Target, the endoribonuclease YbeY from Eubacteriales: MKLVKRKLVQIEEGLRLRKKEFTCYCRPMERIARRAAELEGLQNFEVQIILADNDFIHQLNRDYRQVDAPTDVISFPANDLEKPLAEALQEGLQPEMSEYGDAIFLGEIYISVDRAQEQAEEYGNTLEEELCFLTVHGMLHLMGYDHIEAADEQIMRAKQREILGRVQQKTVKN

Starting design, a 72-residue minibinder: MSEAERAYRSLERLASRLPRGEEGERLAAKARRAMAEGLEAMLEAIEEMKAFLKESRRELKRRFRRVSGLEQ

A model of the two together, with the target as the first chain:
């Protein structure tokens, strides 16, 4: 019986002097991360979501040669997946486990609060909405929806809509 | 898909995640050699790369906290 819920969202120490600005977002981000996992059939998992500044994210991007991804979010999958995690588990994947061995470990998600603030203003969203969107995006990547093709993008957007309950439409008016 | 083909694809995915630096380059070279040597060598390289990537992620978290000056 797992009665202890681990905190999923941490504020990186480089944001120490601004910590109060972001503490209120940790719970909504945790809630939406758990919903993303539950909708993928995963109830007992661990992920580490770190809120950081642009300098931290820029350094990660430089050091890890990520495929031309935006600097607003960087994810580090713990599992080597060719397909969605749920399918891989059904096929016998031995997933990475949490430190205590009681939960599947998905990996880490680093989010720039500075980029999220800029994007929220640009798109007409609240910062909470933007941080939740980036959280779901990172979760889907960790769970094996890390595809580049156009068809995969449609699948990801549909998943994001299902998880979030809606998608901010003002940011994609074309 | 054969086990060897899966190992090949796994090596390619893991190699793409390796951080820049001496150890990352060493493991990438080991992966390339393993691809020529066969399945057992590939499986060994895969496990070493997974362990390295796992520790690299943990080290990143430890190092960054220390740089922020929040030692107790």
């Amino acid at each position: 019986m797992k009665l202890v819920k681990r905190k999923l969202v941490q504020i990186e120490e480089g944001l120490r002097l601004r910590k109060k600005e972001f503490t209120c977002y940790c719970r909504p981000m945790e809630r939406i991360a758990r919903r993303a996992a539950e909708l993928e059939g995963l109830q007992n998992f661990e992920v580490q979501i770190i809120l950081a500044d642009n300098d931290f994210i820029h350094q990660l991007n430089r050091d890890y040669r990520q495929v031309d991804a935006p600097t607003d979010v960087i994810s580090f999958p713990a599992n080597d997946l060719e397909k969605p995690l749920a399918e891989a588990l059904q096929e016998g994947l031995q997933p990475e486990m949490s430190e205590y061995g009681d939960a599947i470990f998905l990996g880490e998600i680093y989010i720039s609060v500075d980029r999220a603030q800029e994007q929220a203003e640009e798109y007409g969203n609240t910062l909470e909405e933007e941080l939740c969107f980036l959280t779901v995006h990172g979760m889907l990547h960790l769970m094996g929806y890390d595809h580049i093709e156009a068809a995969d993008e449609q699948i990801m957007r549909a998943k994001q809509r299902e998880i979030l309950g809606r998608v901010q439409q003002k940011t994609v008016k074309n | 898909m054969s086990e060897a083909e899966r190992a090949y694809r796994s090596l390619e995915r893991l190699a793409s995640r390796l951080p820049r630096g001496e150890e990352g380059e060493r493991l990438a070279a080991k992966a390339r050699r393993a691809m020529a040597e066969g399945l057992e060598a590939m499986l060994e390289a895969i496990e070493e790369m997974k362990a390295f990537l796992k520790e690299s992620r943990r080290e990143l978290k430890r190092r960054f906290r220390r740089v922020s000056g929040l030692e107790q």

The site on the target combines a hydrophobic patch (Phe56, Leu60, Tyr64, Phe76, Pro77) with acidic residues such as Glu12, Asp80, Glu82 and Glu108. The starting binder meets it with its first helix, the loop that follows, and its third helix. All structures and outcomes here are computed, with each design judged at its predicted interface, and none is measured.

Step 1. True or false: R17Q/L18I/R20V/F64Q strengthens binding to the target.

Prediction: False; binding gets weaker, and the starting design remains the running best. The variant has no reliable pose. Before the swaps, binder Arg17 rests on target Pro77, and binder Phe64 on target Glu12 and Phe56. Trading that ring for a polar glutamine may cost hydrophobic packing, though any of the swaps could contribute.

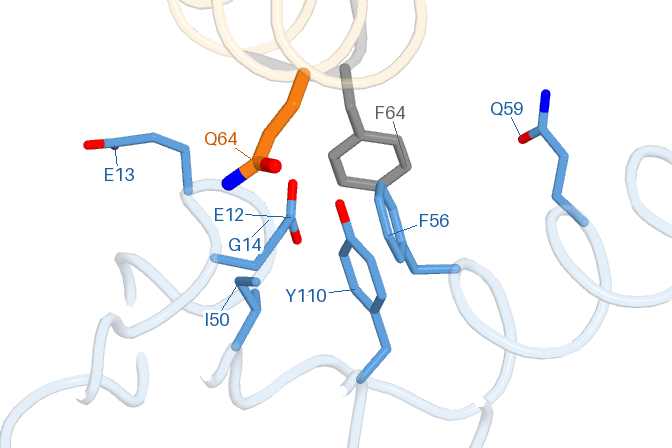
F64Q near target Glu12 and Phe56, with the old side chain in gray, the new one in orange and target residues in blue. Dashes in these pictures mark polar contacts in a single prediction; some don't hold up in repeat predictions, and the text doesn't count them.

Step 2. Is R17Y/V67E predicted to improve on the running best?

Prediction: Yes, an improvement, and both swaps are kept. In the first helix, binder Tyr17 lies against target Phe76 as well as Pro77, a surface that plausibly suits an aromatic ring. Binder position 67 has no lasting contact before or after. The pose also shifts, and binder Arg57 loses its packing on target Ala78 and Glu108, so the credit is hard to assign.

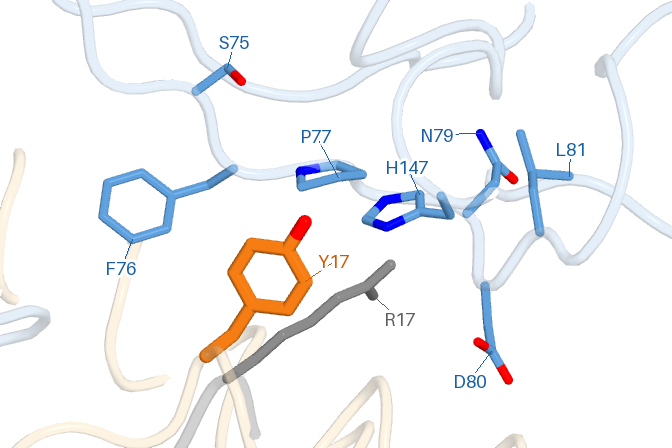
R17Y beside target Phe76 and Pro77.

Step 3. Would the R65Y/S68Q variant lose grip on the target?

Prediction: No, its grip would tighten, and it becomes the running best. Late in the third helix, binder position 65 moves its hydrogen bond from target Gln10 to Glu12. Binder Gln68 reaches target Gly14, where serine had no stable contact. This longer reach may help, as may new packing of binder Tyr17 on target His141, although binder Lys61 loses its salt bridge to target Glu108.

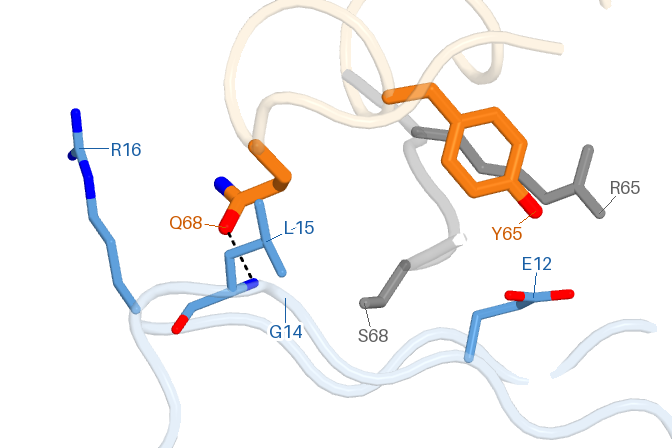
S68Q and R65Y near target Glu12 and Gly14, with the old binder laid onto the new pose.

Step 4. Does R20V/R58S/K61R/Y65R compromise recognition of the target?

Prediction: No, recognition improves, and all four swaps carry forward. Binder Arg61 keeps the lysine's hydrogen bond to target Gln48 and adds a salt bridge to Glu108, while the restored binder Arg65 pairs with target Glu12. These charge matches may outweigh the bridge to target Glu99 that binder Ser58 gives up. In the loop, binder Val20 lets go of target Arg62 but retains the backbone hydrogen bond to Asp63, which needs no particular side chain.

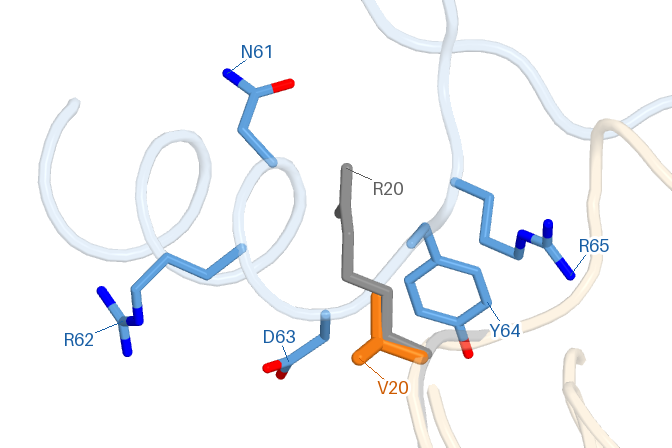
R20V beside target Arg62, Asp63 and Tyr64.

Step 5. After R13V/E25D/R57N/E71I, does the binder bind more or less avidly?

Prediction: Much less avidly, it seems, so the swaps are dropped. No dependable pose emerges. In the running best, binder Arg13, Glu25 and Arg57 form salt bridges with target Asp80, Arg65 and Glu108, respectively, and Arg57 also lies across target Phe76 and Ala78. Removing two positive charges and shortening the acid probably undermines these pairings.

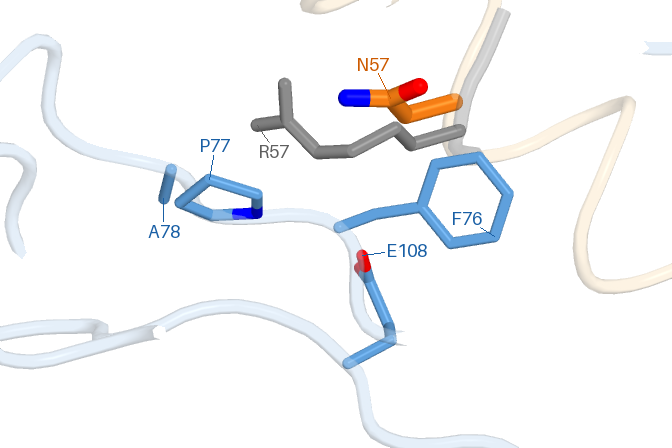
R57N near target Phe76, Ala78 and Glu108, with the variant laid onto the earlier design's pose.

Step 6. True or false: L18S/R61H/Q68R/E71K strengthens binding to the target.

Prediction: False; binding gets far weaker, and the running best stands. The variant cannot be placed with confidence. Histidine is shorter than arginine and mostly neutral, so it is unlikely to reproduce binder Arg61's links to target Gln48 and Glu108. Replacing binder Gln68, which rests on target Gly14, or Leu18, which grazes target Tyr64, may also matter.

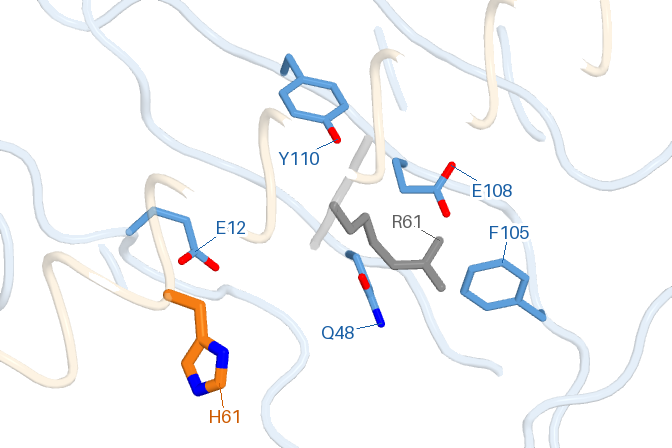
R61H near target Gln48 and Glu108, with the variant laid onto the earlier design's pose.

Step 7. Is A36E/S58R expected to be an improvement on the running best?

Prediction: No, roughly equal, and neither swap is kept. Binder Arg58 recovers its salt bridge to target Glu99, while position 36, in the second helix, stays out of the interface. The bridge brings no clear net gain, perhaps because water competes for charges at the edge of the site.

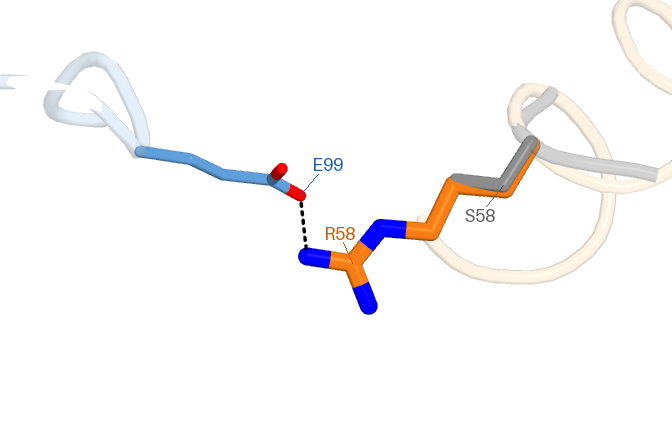
S58R with target Glu99.

Step 8. If the Y17M/K50N variant were made, would it lose grip on the target?

Prediction: Yes, its grip would loosen, so the running best is unchanged. Binder Met17 touches target Pro77 just as tyrosine does, and binder Asn50 gives up only the lysine's faint contact with target Asp80. The contacts explain little, though a flexible chain may fit proline less well than a flat ring does.

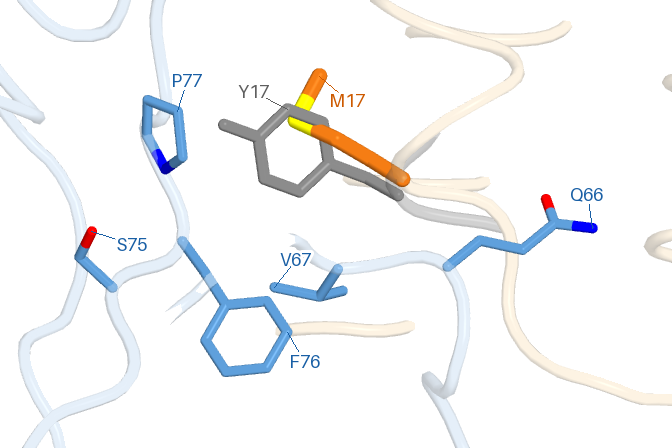
Y17M beside target Phe76 and Pro77.

Step 9. Does A28Q/Q68R compromise recognition of the target?

Prediction: Yes, recognition is badly compromised, and the pair is discarded. Binder position 68 leaves target Gly14, and its new positive charge sits near target Lys7. Binder Gln28 loses the alanine's marginal contact with target Arg65. Lost packing at position 68, perhaps with some repulsion, is a plausible cause.

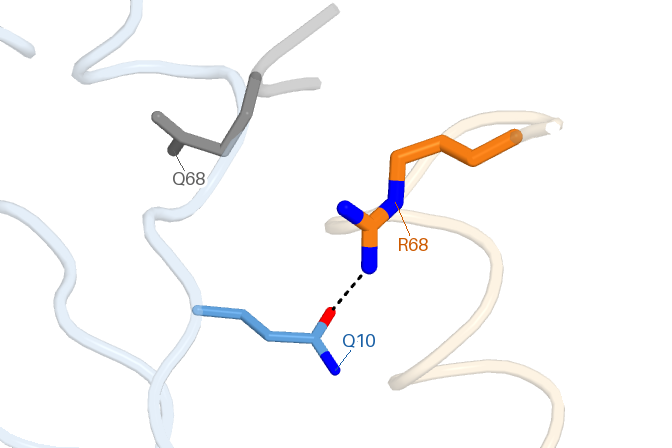
Q68R near target Gln10, with the old binder laid onto the new pose.

Step 10. With E67R/Q68R, is the target bound more or less avidly?

Prediction: Far less avidly, it seems, and the running best stays. Binder Arg67 gains a salt bridge to target Glu12, where glutamate only brushed Phe56 and Gln59. However, binder Arg68 again leaves target Gly14, merely skimming Glu13, and binder Arg57 loses packing on target Ala78 and Glu108. Q68R has now appeared in three large setbacks, which makes it suspect, though it is never tested alone.

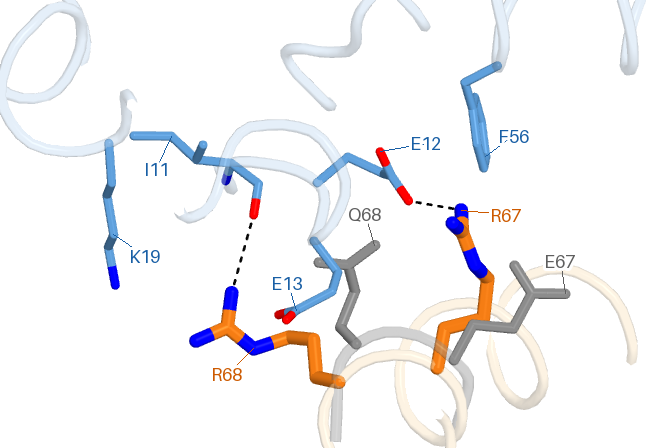
Q68R and E67R near target Glu12 and Glu13, with the old binder laid onto the new pose.

Step 11. True or false: L18I/L60I strengthens binding to the target.

Prediction: False; binding gets weaker, and both leucines stay. In the third helix, binder Ile60 touches the same target residues as leucine: Leu60, Tyr64, Phe76 and Tyr110. Binder Ile18 loses a light touch on target Tyr64 and Arg65. These small differences hardly account for the result, but isoleucine branches closer to the backbone and may fit or support a helix less well.

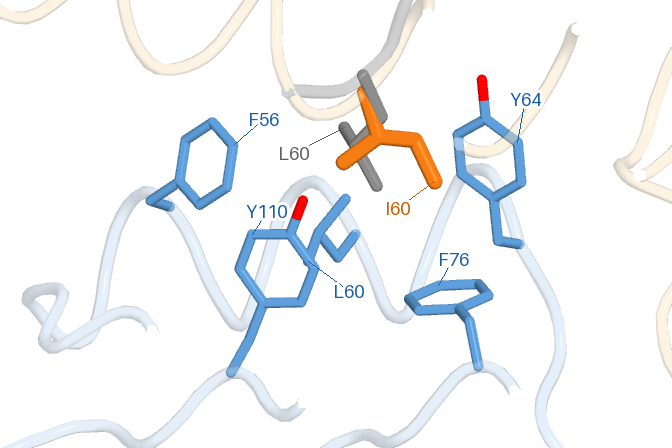
L60I among target Leu60, Tyr64, Phe76 and Tyr110.

Step 12. Is the S16W/V20Q variant predicted to surpass the running best?

Prediction: No, a step backward, and it is set aside. Binder Trp16 reaches target Arg65, where serine made no lasting contact. Binder Gln20 keeps the backbone bond and packing with target Asp63 and adds Gln66. The new contacts leave the decline unexplained, and show that touching more of the target need not help.

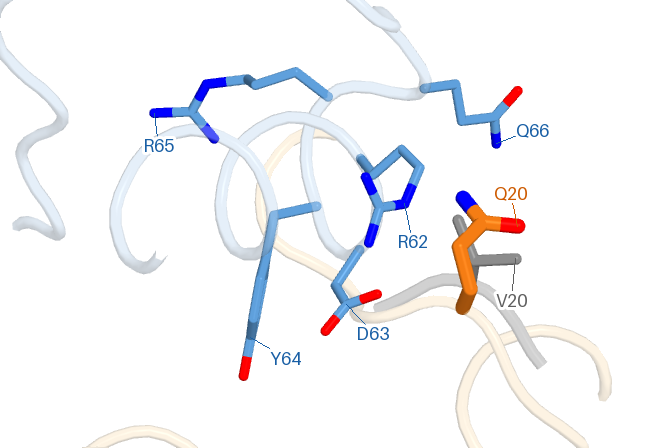
V20Q beside target Asp63 and Gln66.

Step 13. Would Y17F/A28K/E67M/E71L cost the binder grip on the target?

Prediction: Yes, its grip would loosen greatly, so none of the swaps is kept. Binder Phe17 still meets target Pro77, Met67 and Leu71 settle against target Glu13, and Lys28 makes no stable contact. The pose shifts, and binder Arg13, Val20 and Arg57 lose packing on target Leu81, Asp63 and Ala78, respectively. Hydrophobic contact with a charged patch may be a poor exchange, and the missing tyrosine hydroxyl cannot be judged separately.

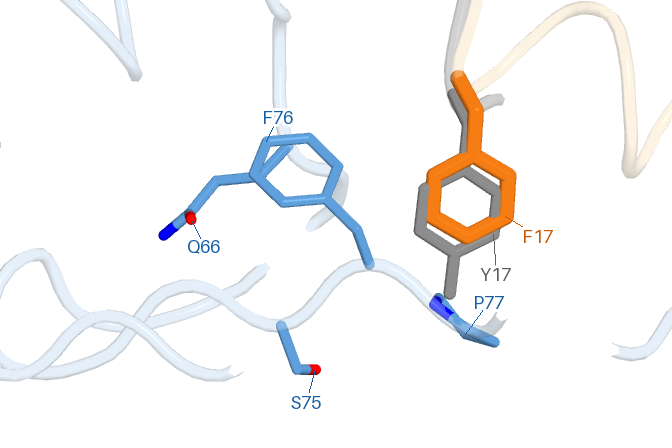
Y17F beside target Phe76 and Pro77.

Step 14. Does S16D/L18F/R63L/E71Y impair recognition of the target?

Prediction: Yes, recognition is severely compromised, and the running best holds. No trustworthy pose is found. Binder Arg63 normally donates a hydrogen bond to target Gln59 and forms a salt bridge with Asp63, and leucine can do neither. That is the most evident loss, since the other swapped positions have little or no contact in the running best.

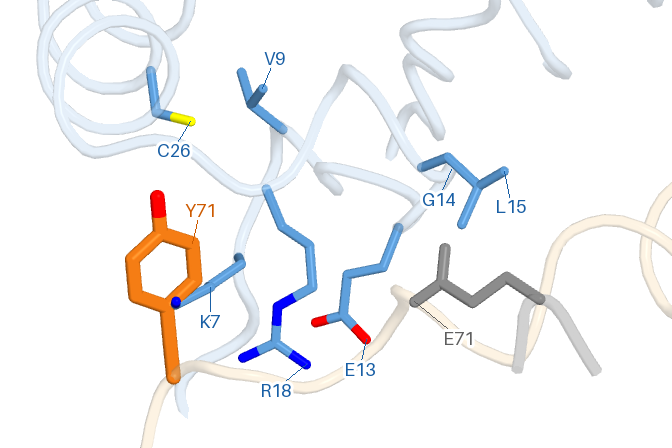
E71Y near target Glu13, Gly14 and Leu15, with the variant laid onto the earlier design's pose.

Step 15. After L60V/E67Q, does the binder hold the target more or less avidly?

Prediction: Much less avidly, it seems, and the pair is dropped. Binder Val60 reaches only target Tyr64, losing Leu60, Phe76 and Tyr110, while binder Gln67 moves to target Glu13. Binder Phe64 also slips off target Ala52 and Phe56, and binder Arg65 loses its bridge to target Glu12. Valine is probably too short to fill this hydrophobic pocket.

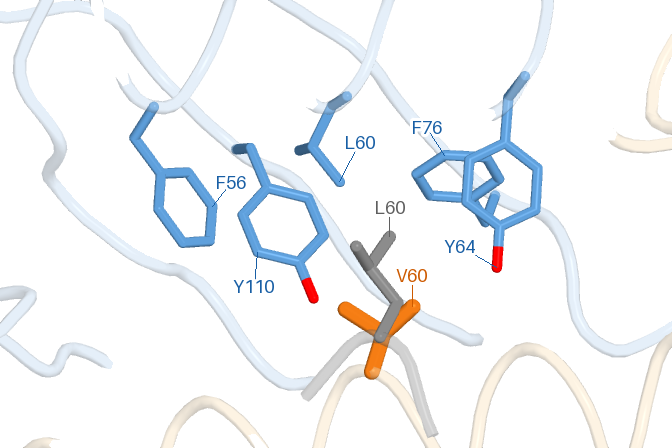
L60V among target Leu60, Tyr64, Phe76 and Tyr110.

Step 16. True or false: S16Q/K50R/L60E/E67S strengthens binding to the target.

Prediction: False; binding gets far weaker, and the swaps are discarded. The variant has no convincing pose. Binder Glu60 would bring a charge into the pocket lined by target Leu60, Tyr64, Phe76 and Tyr110, where shedding water should be costly. It is the likeliest cause, as the other swaps replace residues that contact the target faintly at most.

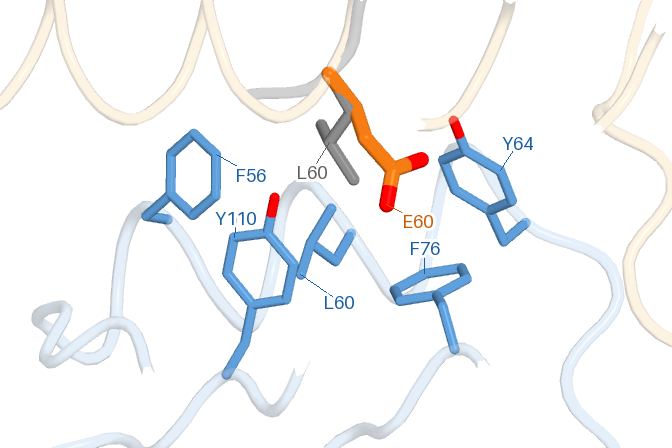
L60E among target Leu60, Tyr64, Phe76 and Tyr110, with the variant laid onto the earlier design's pose.

The best design overall comes from step 4 and differs from the start by R17Y/R20V/R58S/K61R/V67E/S68Q. It is predicted to bind far better than the starting design, with a confidently modelled interface.

Final design: MSEAERAYRSLERLASYLPVGEEGERLAAKARRAMAEGLEAMLEAIEEMKAFLKESRSELRRRFRREQGLEQ

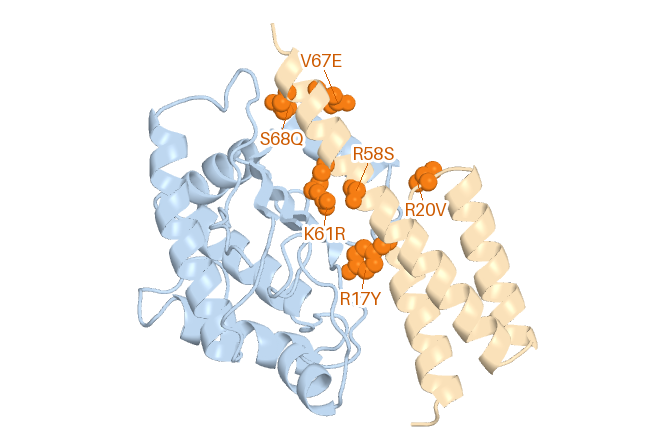
The whole final complex, with the target in pale blue, the binder in pale orange and the side chains that differ from the start as orange spheres.

For this target, the predictions favor a hydrophobic center ringed by matched charges, with the caution that every swap was tested in company. The center is binder Leu60, against target Leu60, Tyr64, Phe76 and Tyr110, and binder Phe64, against target Ile50, Ala52 and Phe56. Binder Tyr17 covers target Pro77.

Around them, the favored design has arginines at binder positions 13, 57, 61, 63 and 65, facing target Asp80, Glu108 (both 57 and 61), Asp63 and Glu12. Binder Lys54 pairs with target Glu96, and binder Glu25 with target Arg65. Binder Val20 holds target Asp63 through the backbone, and the neutral binder Gln68 rests on target Gly14.

The predictions argue against shortening, reshaping or charging binder Leu60, removing the arginines that ring it, and placing arginine at binder position 68. They also give little support to adding peripheral contacts, especially where the established packing is lost in exchange.